Q: The target is a glutaredoxin domain-containing protein from Bacillaceae.

Target sequence: MNQREVQVYISSNCKECDDLLHFLDKKNVKYISKNTSRNKSYLKEIQEENVYVTPVVKAYGNWILGFQEDQLSDVLGL

Starting nanobody, numbered sequentially: QVQLVESGGGPVEAGGSLRLSCAASGRGADPHTMAWFRQAPGKEREFLSVLYLLTGSTSIADSVKGRFTMSRDPAKITVYLQMNGLKPEDTAVYYCAATRGYLGDSDLREEEFDDWGQGTQVTVSS

Computed backbone of the complex, before any changes:
């Protein structure tokens, strides 16, 4: 797995998830989305890290819980 | 290069219902935002509804809230517009639109969408 890959865990009908995805698309960030509502293996992935909320971004060895714009910008070099 | 194909339009009596479909296809067909617009004769194109494909979230324009509902097929890039309680003033060409990025609520204007279908005619008789 490429350690530079940006992965975003989301759930269905989630406003905070929509806001985060809008931010990433506006900044032209390439990412892989994982909808935990539609594929339970994605839900298991974040629960194994003791994460029980969405959205969550995994990027460059970091786990960012929720839509934290400043931290996300810092980690992604935006 | 995303191709959009609308279907389901036609004549309908006032008070009736129609369900429009829009299928997205083509090389690189992976839009994040799909929307319905309509254009009545002599009028500007009007935003009706949006669906964000990654989450399934939807929003509906106030002018048709309570009568129109947007939805998707979870297995493919196909969106629907369920239109109930149709009125003669709903007569228009209905357009499906798509773009690759997530649009904010204030950016739901025709200029922000990259790809458009050819439209499907809805004609509501009194």
């Amino acid at each position: 797995m490429n350690q530079r890959e940006v992965q975003v865990y989301i759930s269905s009908n989630c406003k905070e998830c929509d806001d985060l995805l809008h931010f990433l698309d506006k900044k032209n960030v390439k990412y892989i989305s994982k909808n935990t509502s539609r594929n339970k293996s994605y839900l298991k992935e974040i629960q194994e890290e003791n994460v029980y909320v969405t959205p969550v971004v995994k990027a460059y060895g970091n786990w960012i819980l929720g839509f934290q714009e400043d931290q996300l910008s810092d980690v992604l070099g935006l | 290069q995303v191709q959009l194909v609308e279907s389901g339009g036609g004549p309908v009596e006032a008070g009736g219902s129609l369900r429009l479909s829009c299928a997205a296809s083509g090389r690189g067909a992976d839009p994040h935002t799909m929307a319905w617009f309509r254009q009545a004769p002599g009028k500007e194109r009007e935003f009706l509804s949006v669906l964000y494909l990654l989450t399934g979230s939807t929003s509906i324009a106030d002018s048709v809230k309570g009568r129109f509902t947007m939805s998707r097929d979870p297995a493919k890039i196909t969106v629907y517009l369920q239109m109930n309680g149709l009125k003669p003033e709903d007569t228009a060409v209905y357009y499906c639109a798509a773009t690759r990025g997530y649009l904010g609520d204030s950016d739901l204007r025709e200029e922000e969408f990259d790809d458009w279908g050819q439209g499907t005619q809805v004609t509501v008789s009194s």

A: All structures and binding outcomes here are computed predictions, with none measured in an assay.

Q: The first round changes the binder's Tyr102 to Lys and Gly104 to Arg, both in CDR3. Does this outperform the starting design?

A: No, it is predicted to bind far worse. Tyr102 originally packs against the target's helical Asp18, Leu21 and His22 and hydrogen-bonds to Asp18 and, through its backbone, Asp25. The Gly104 backbone bonds to His22. The variant has no reliable placement, and neither replacement can be singled out.

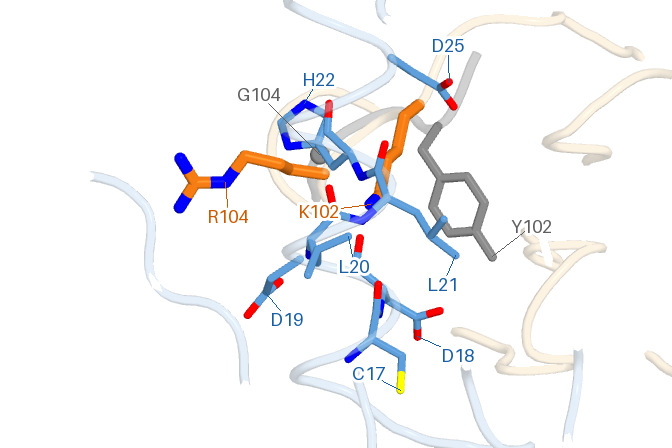
Tyr102 to Lys and Gly104 to Arg, overlaid on the earlier pose near target Asp18, His22 and Asp25, with old side chains gray, new ones orange and target residues blue. Dashes in these pictures mark polar contacts in a single prediction; the discussion ignores those that don't recur across predictions.

Q: Is Tyr102 to Glu tolerated without loss of affinity?

A: No, predicted affinity falls sharply, and no dependable pose emerges. Glutamate would trade the ring's packing for a negative charge between the target's Asp18 and Asp25, which plausibly repel it.

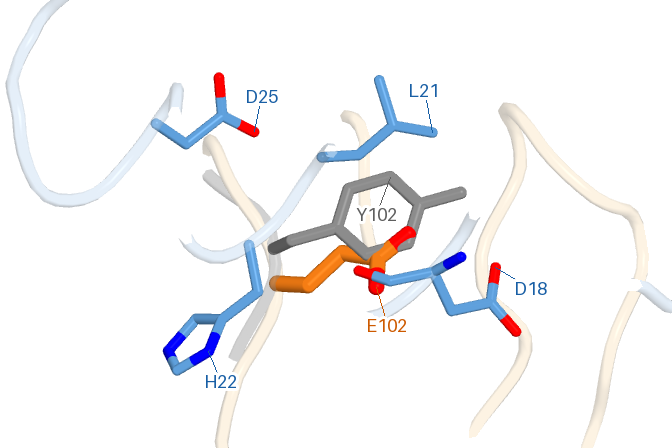
Tyr102 to Glu, overlaid on the earlier pose near target Asp18 and Asp25.

Q: What does Gly56 to Glu, in CDR2, do to affinity?

A: It raises predicted affinity, and this variant becomes the current lead. Glycine only grazes the target's Asn13 and Arg38, whereas glutamate packs against Arg38 and forms a salt bridge, the likely source of the gain. The binder's Tyr102 also picks up packing against Asp25.

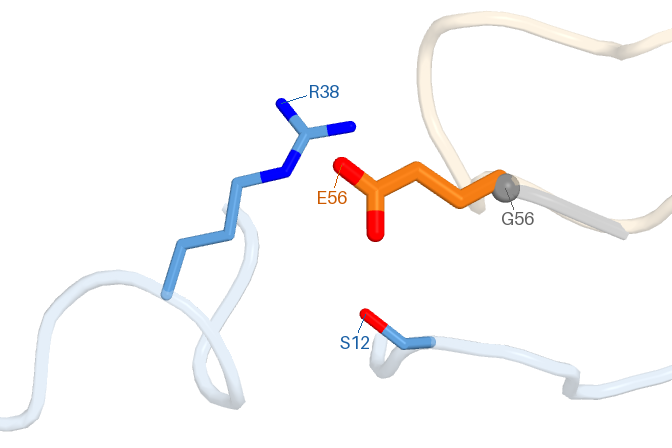
Gly56 to Glu, with target Ser12 and Arg38.

Q: What is the expected outcome of Thr55 to Ser with Glu56 to Asp?

A: Probably unchanged binding, so the current lead stays. Serine keeps threonine's hydrogen bonds to the target's Asp18 and Asn13 backbone but loses its packing on Asp18. Aspartate keeps the Arg38 salt bridge, exchanging packing there for a hydrogen bond to Ser12. Preserving the polar links seems sufficient for this pair.

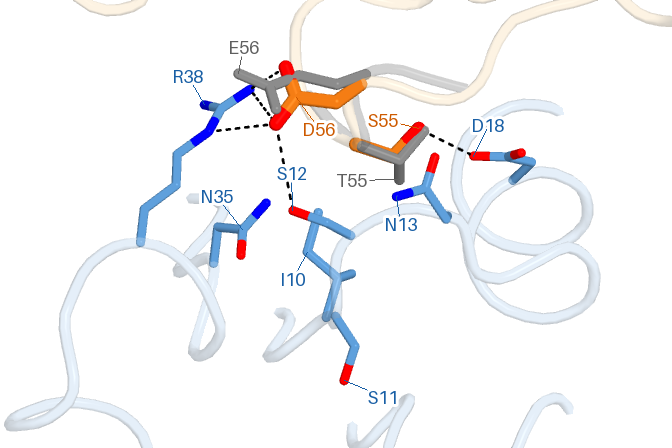
Thr55 to Ser and Glu56 to Asp, with target Ser12, Asn13, Asp18 and Arg38.

Q: Does the Leu103 to Tyr variant, in CDR3, outperform the current lead?

A: No, it underperforms in the prediction. Tyrosine packs against the target's His22, which leucine hardly reaches, but the binder's Gly104 loses its backbone hydrogen bond to that histidine. The new packing may cost more than it provides.

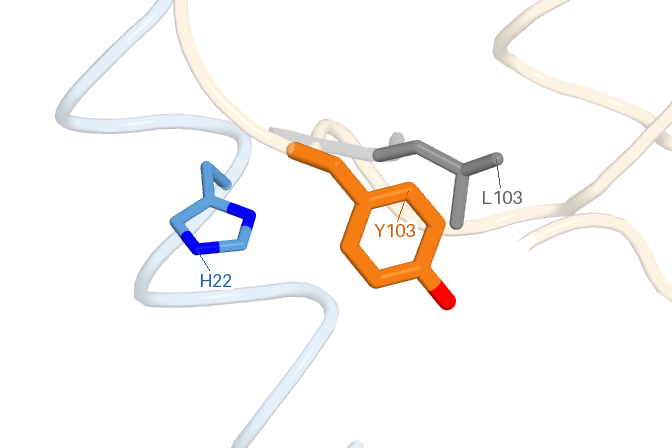
Leu103 to Tyr, with target His22.

Q: Are Ser57 to Asn, in CDR2, and Tyr102 to Arg tolerated together?

A: No, much of the predicted affinity is lost, with no trustworthy pose. Both original residues hydrogen-bond to the target's Asp18. Arginine might seem suited to this acidic helix, but the pairing hides its individual effect.

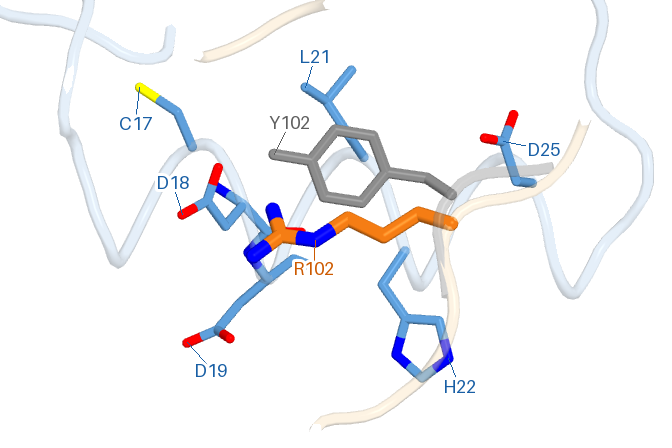
Tyr102 to Arg, overlaid on the earlier pose near target Asp18, His22 and Asp25.

Q: What do Thr55 to Trp and, in CDR3, Asp107 to Thr do to affinity?

A: They greatly reduce predicted affinity and leave the placement uncertain. Thr55 fits against the target's Asn13 and Asp18, while Asp107 only brushes His22. Crowding by tryptophan is plausible, though neither replacement is isolated.

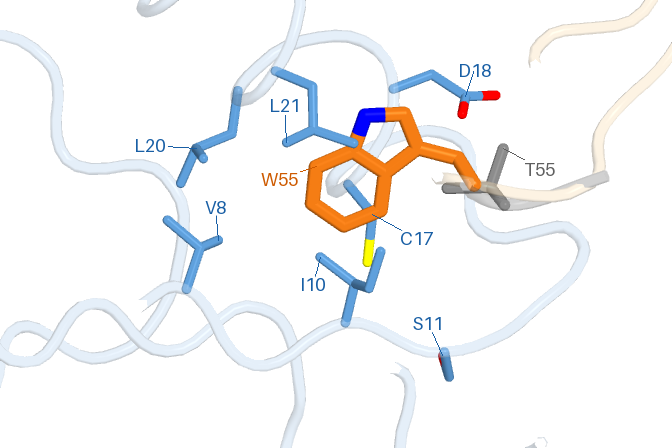
Thr55 to Trp, overlaid on the earlier pose near target Ile10, Asp18 and Leu21.

Q: What is the expected outcome of Tyr102 to Gln?

A: Probably diminished binding, in a different pose. Glutamine gives up tyrosine's contacts along the target helix, instead packing against Tyr31 and forming a backbone-to-backbone hydrogen bond with it. This flexible polar side chain apparently cannot hold the original arrangement.

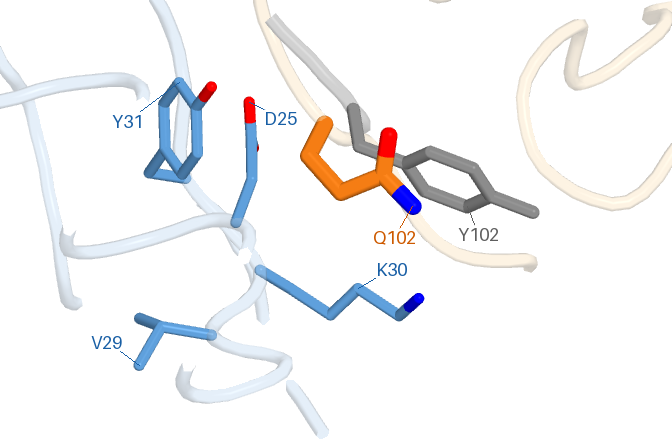
Tyr102 to Gln, with the old binder overlaid on the new pose near target Asp25 and Tyr31.

Q: Does Ser57 to Leu outperform the current lead?

A: No, it is predicted to bind far worse, without a convincing pose. Leucine cannot replace serine's hydrogen bond to the target's Asp18, and its hydrophobic bulk probably suits this polar spot poorly.

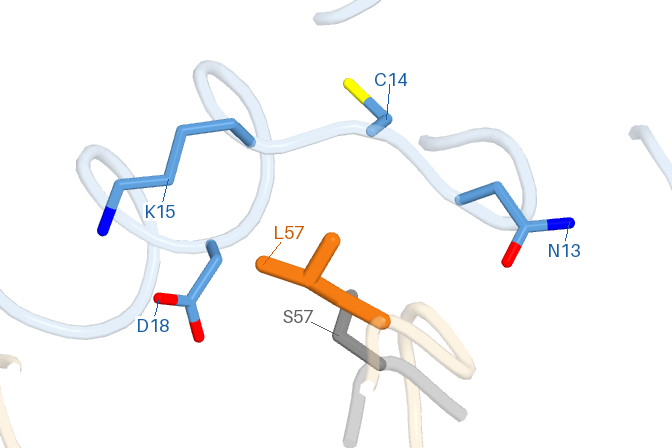
Ser57 to Leu, with target Cys14, Lys15 and Asp18.

Q: Are Gly101 to Asp and Tyr102 to Thr, in CDR3, tolerated without loss of affinity?

A: Yes, predicted affinity even improves greatly, making this the current lead. Asp101 packs against the target's Asp25, which glycine scarcely touches, despite their like charges. Thr102 gives up tyrosine's Asp18 contacts and Asp25 packing but still packs on Leu21 and His22. It keeps the backbone bond to Asp25 and adds a side-chain bond there and a backbone bond to His22.

Elsewhere in the binder, Tyr52 now packs on Asp18 and Arg100 hydrogen-bonds to Asn28, while Glu56 loses its Arg38 packing. The loop may sit better along the helix, but the credit belongs to the pair.

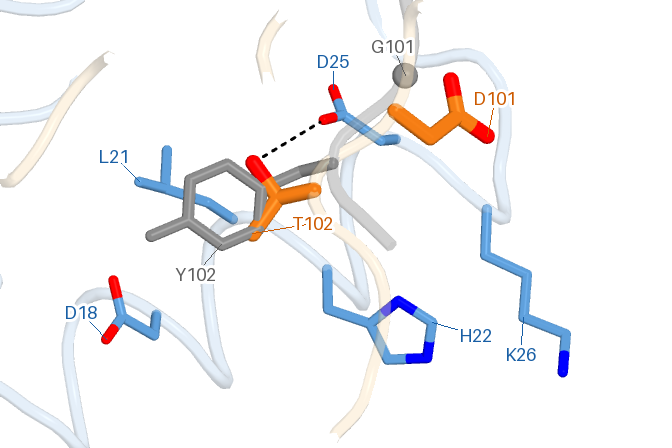
Gly101 to Asp and Tyr102 to Thr, with target Leu21, His22 and Asp25.

Q: What does His32 to Ile, in CDR1, do to affinity?

A: It reduces predicted affinity sharply, and no reliable pose remains. Histidine hydrogen-bonds to the target's Asp25, which isoleucine's side chain cannot do, suggesting that this polar link matters.

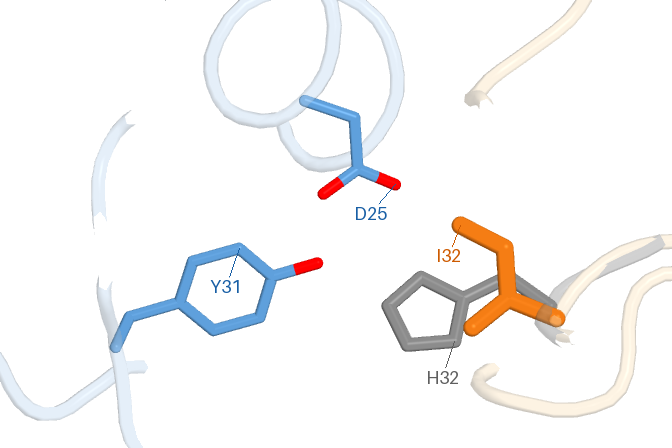
His32 to Ile, overlaid on the earlier pose near target Asp25 and Tyr31.

Q: What is the expected outcome of Tyr52 to Lys, in CDR2?

A: Probably much weaker binding, with the placement unresolved. Tyrosine packs against the target's Asp18. Lysine offers a complementary charge, but the ring's shape, or its support of the binder's loops, may matter more.

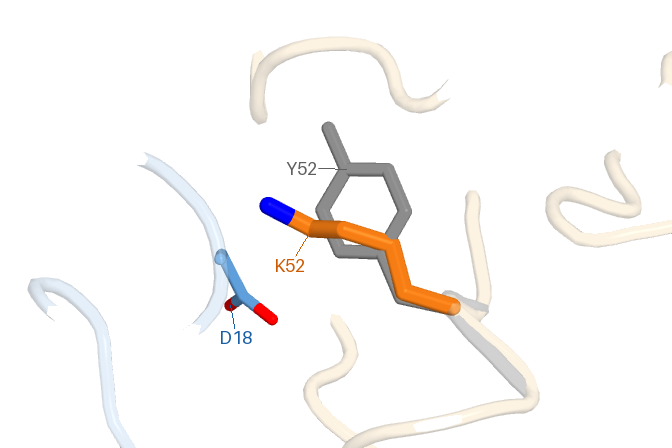
Tyr52 to Lys, overlaid on the earlier pose near target Asp18.

Q: Does Leu54 to Ala, in CDR2, outperform the current lead?

A: No, its predicted binding is weaker. Alanine keeps the backbone hydrogen bond to the target's Asn35 but loses leucine's packing on Leu21 and Ser33, probably leaving that space underfilled. The binder's Arg100 also loses its bond to Asn28.

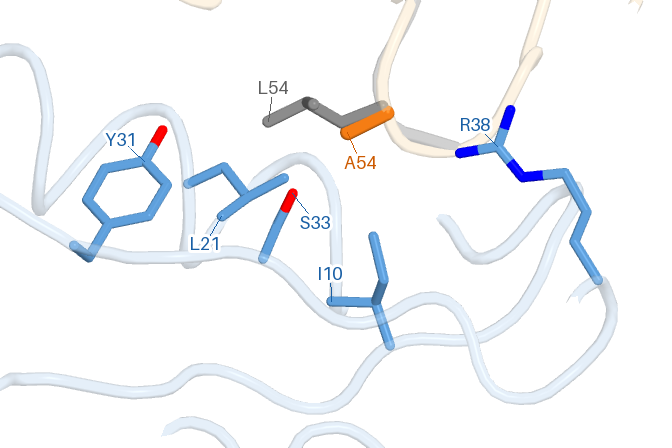
Leu54 to Ala, with target Leu21, Tyr31 and Ser33.

Q: Are Tyr52 to Pro and Leu54 to Phe tolerated together?

A: No, predicted affinity drops steeply, with no credible pose. Proline removes the ring lying against the target's Asp18 and could distort CDR2, while phenylalanine adds bulk near Leu21 and Ser33. This round alone cannot separate their effects.

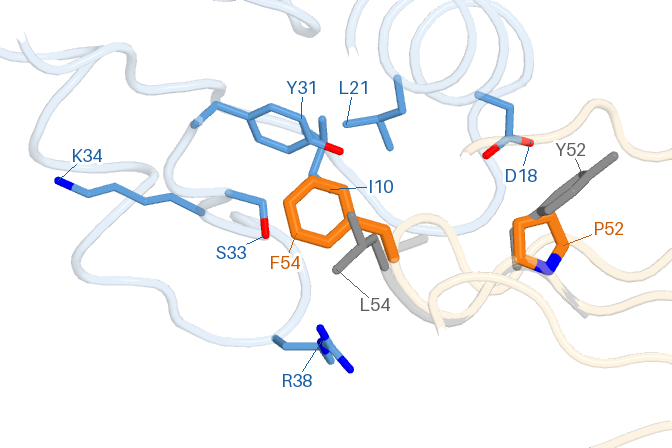
Tyr52 to Pro and Leu54 to Phe, overlaid on the earlier pose near target Asp18, Leu21 and Ser33.

Q: What do Tyr52 to Ser and Glu56 to Arg do to affinity?

A: They lower predicted affinity greatly, and the pose is uncertain. Serine removes the ring that packs on the target's Asp18, and arginine puts a positive charge where glutamate pairs with Arg38. Either could be responsible.

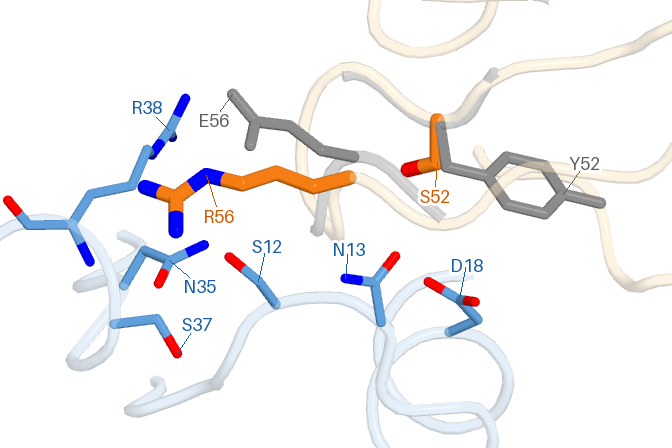
Tyr52 to Ser and Glu56 to Arg, overlaid on the earlier pose near target Asp18 and Arg38.

Q: What is the expected outcome of Gly104 to Thr?

A: Probably diminished binding. Threonine packs against the target's His22 but loses glycine's backbone hydrogen bond to it. The binder's Glu56 gains packing on Arg38 and Thr102 on Asp18, yet Thr102 loses its packing on His22, Leu54 its packing on Ser33, and Arg100 its bond to Asn28. Adding a side chain here seems to shift the whole fit.

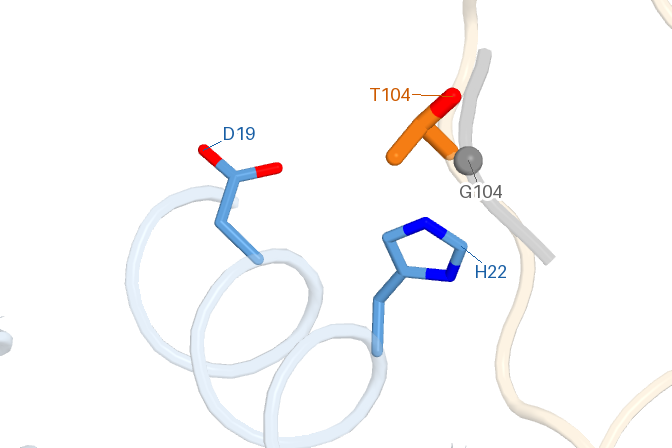
Gly104 to Thr, with target Asp19 and His22.

Q: Does Leu54 to Phe alone outperform the current lead?

A: No, it underperforms in the prediction. Phenylalanine retains leucine's contacts with the target's Leu21, Ser33 and Asn35 and adds packing on Tyr31, but the binder's Arg100 loses its bond to Asn28. The local contacts do not explain the decline. The milder loss here suggests that Pro52 contributes to the earlier pair's steep one.

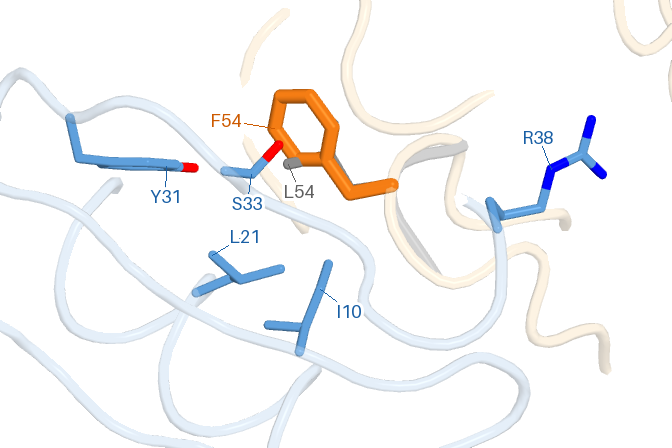
Leu54 to Phe, with target Leu21, Tyr31 and Ser33.

Q: Are Ser57 to Thr and Thr102 to Tyr tolerated without loss of affinity?

A: No, the predicted loss is large. Thr57 keeps the hydrogen bond to the target's Asp18 and adds packing there, but loses the bond that serine makes to the Cys14 backbone in the current lead. Tyr102 regains its Asp18 contacts while giving up threonine's side-chain bond to Asp25. The binder's Glu56 gains packing on Arg38, and Arg100 loses its bond to Asn28. The lost hydrogen bonds may outweigh the packing, though neither replacement is isolated.

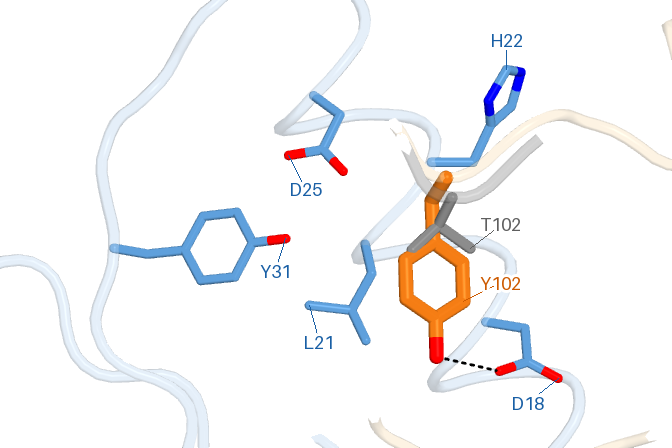
Ser57 to Thr and Thr102 to Tyr, with target Asp18, Leu21, His22 and Asp25.

Q: Which design is best overall?

A: The one carrying Gly56 to Glu, Gly101 to Asp and Tyr102 to Thr. It is predicted to bind far better than the start, and its interface is modelled with confidence.

Final sequence: QVQLVESGGGPVEAGGSLRLSCAASGRGADPHTMAWFRQAPGKEREFLSVLYLLTESTSIADSVKGRFTMSRDPAKITVYLQMNGLKPEDTAVYYCAATRDTLGDSDLREEEFDDWGQGTQVTVSS

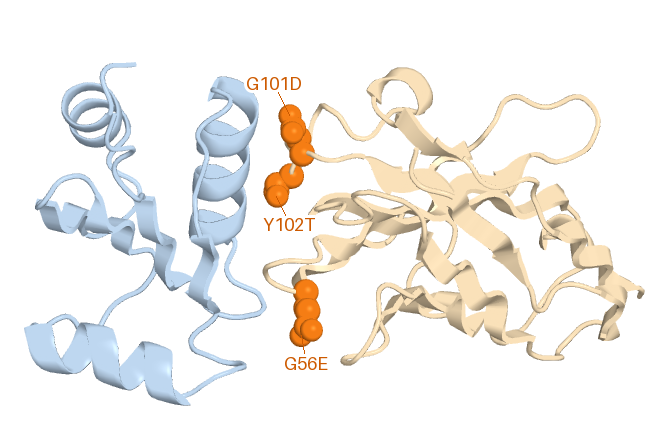
The final complex, with the target pale blue, the binder pale orange and side chains that differ from the start as orange spheres.

Q: What does this target want from a binder?

A: The predictions favor a close fit along the target helix bearing Asp18, Leu21, His22 and Asp25. In the binder's CDR2, that means an aromatic Tyr52 against Asp18, a medium-sized hydrophobic Leu54 against Leu21 and Ser33, small hydroxyl side chains at 55 and 57 bonding to Asp18, and an acidic residue at 56 facing Arg38.

Elsewhere, they favor His32 bonding to the target's Asp25, Asp101 paired with Thr102, and Gly104 with its backbone bonded to His22. The binder's Arg100 bond to Asn28 is missing from several weaker variants, though its own contribution is untested, as is that of the salt bridge from binder Asp105 to target Lys15.

They disfavor hydrophobic replacements at binder positions 32 and 57, lysine at 52, glutamate or glutamine at 102, shrinking or enlarging Leu54, and extra bulk at 103 or 104. Added packing repeatedly fails to help when an existing hydrogen bond is lost along the way.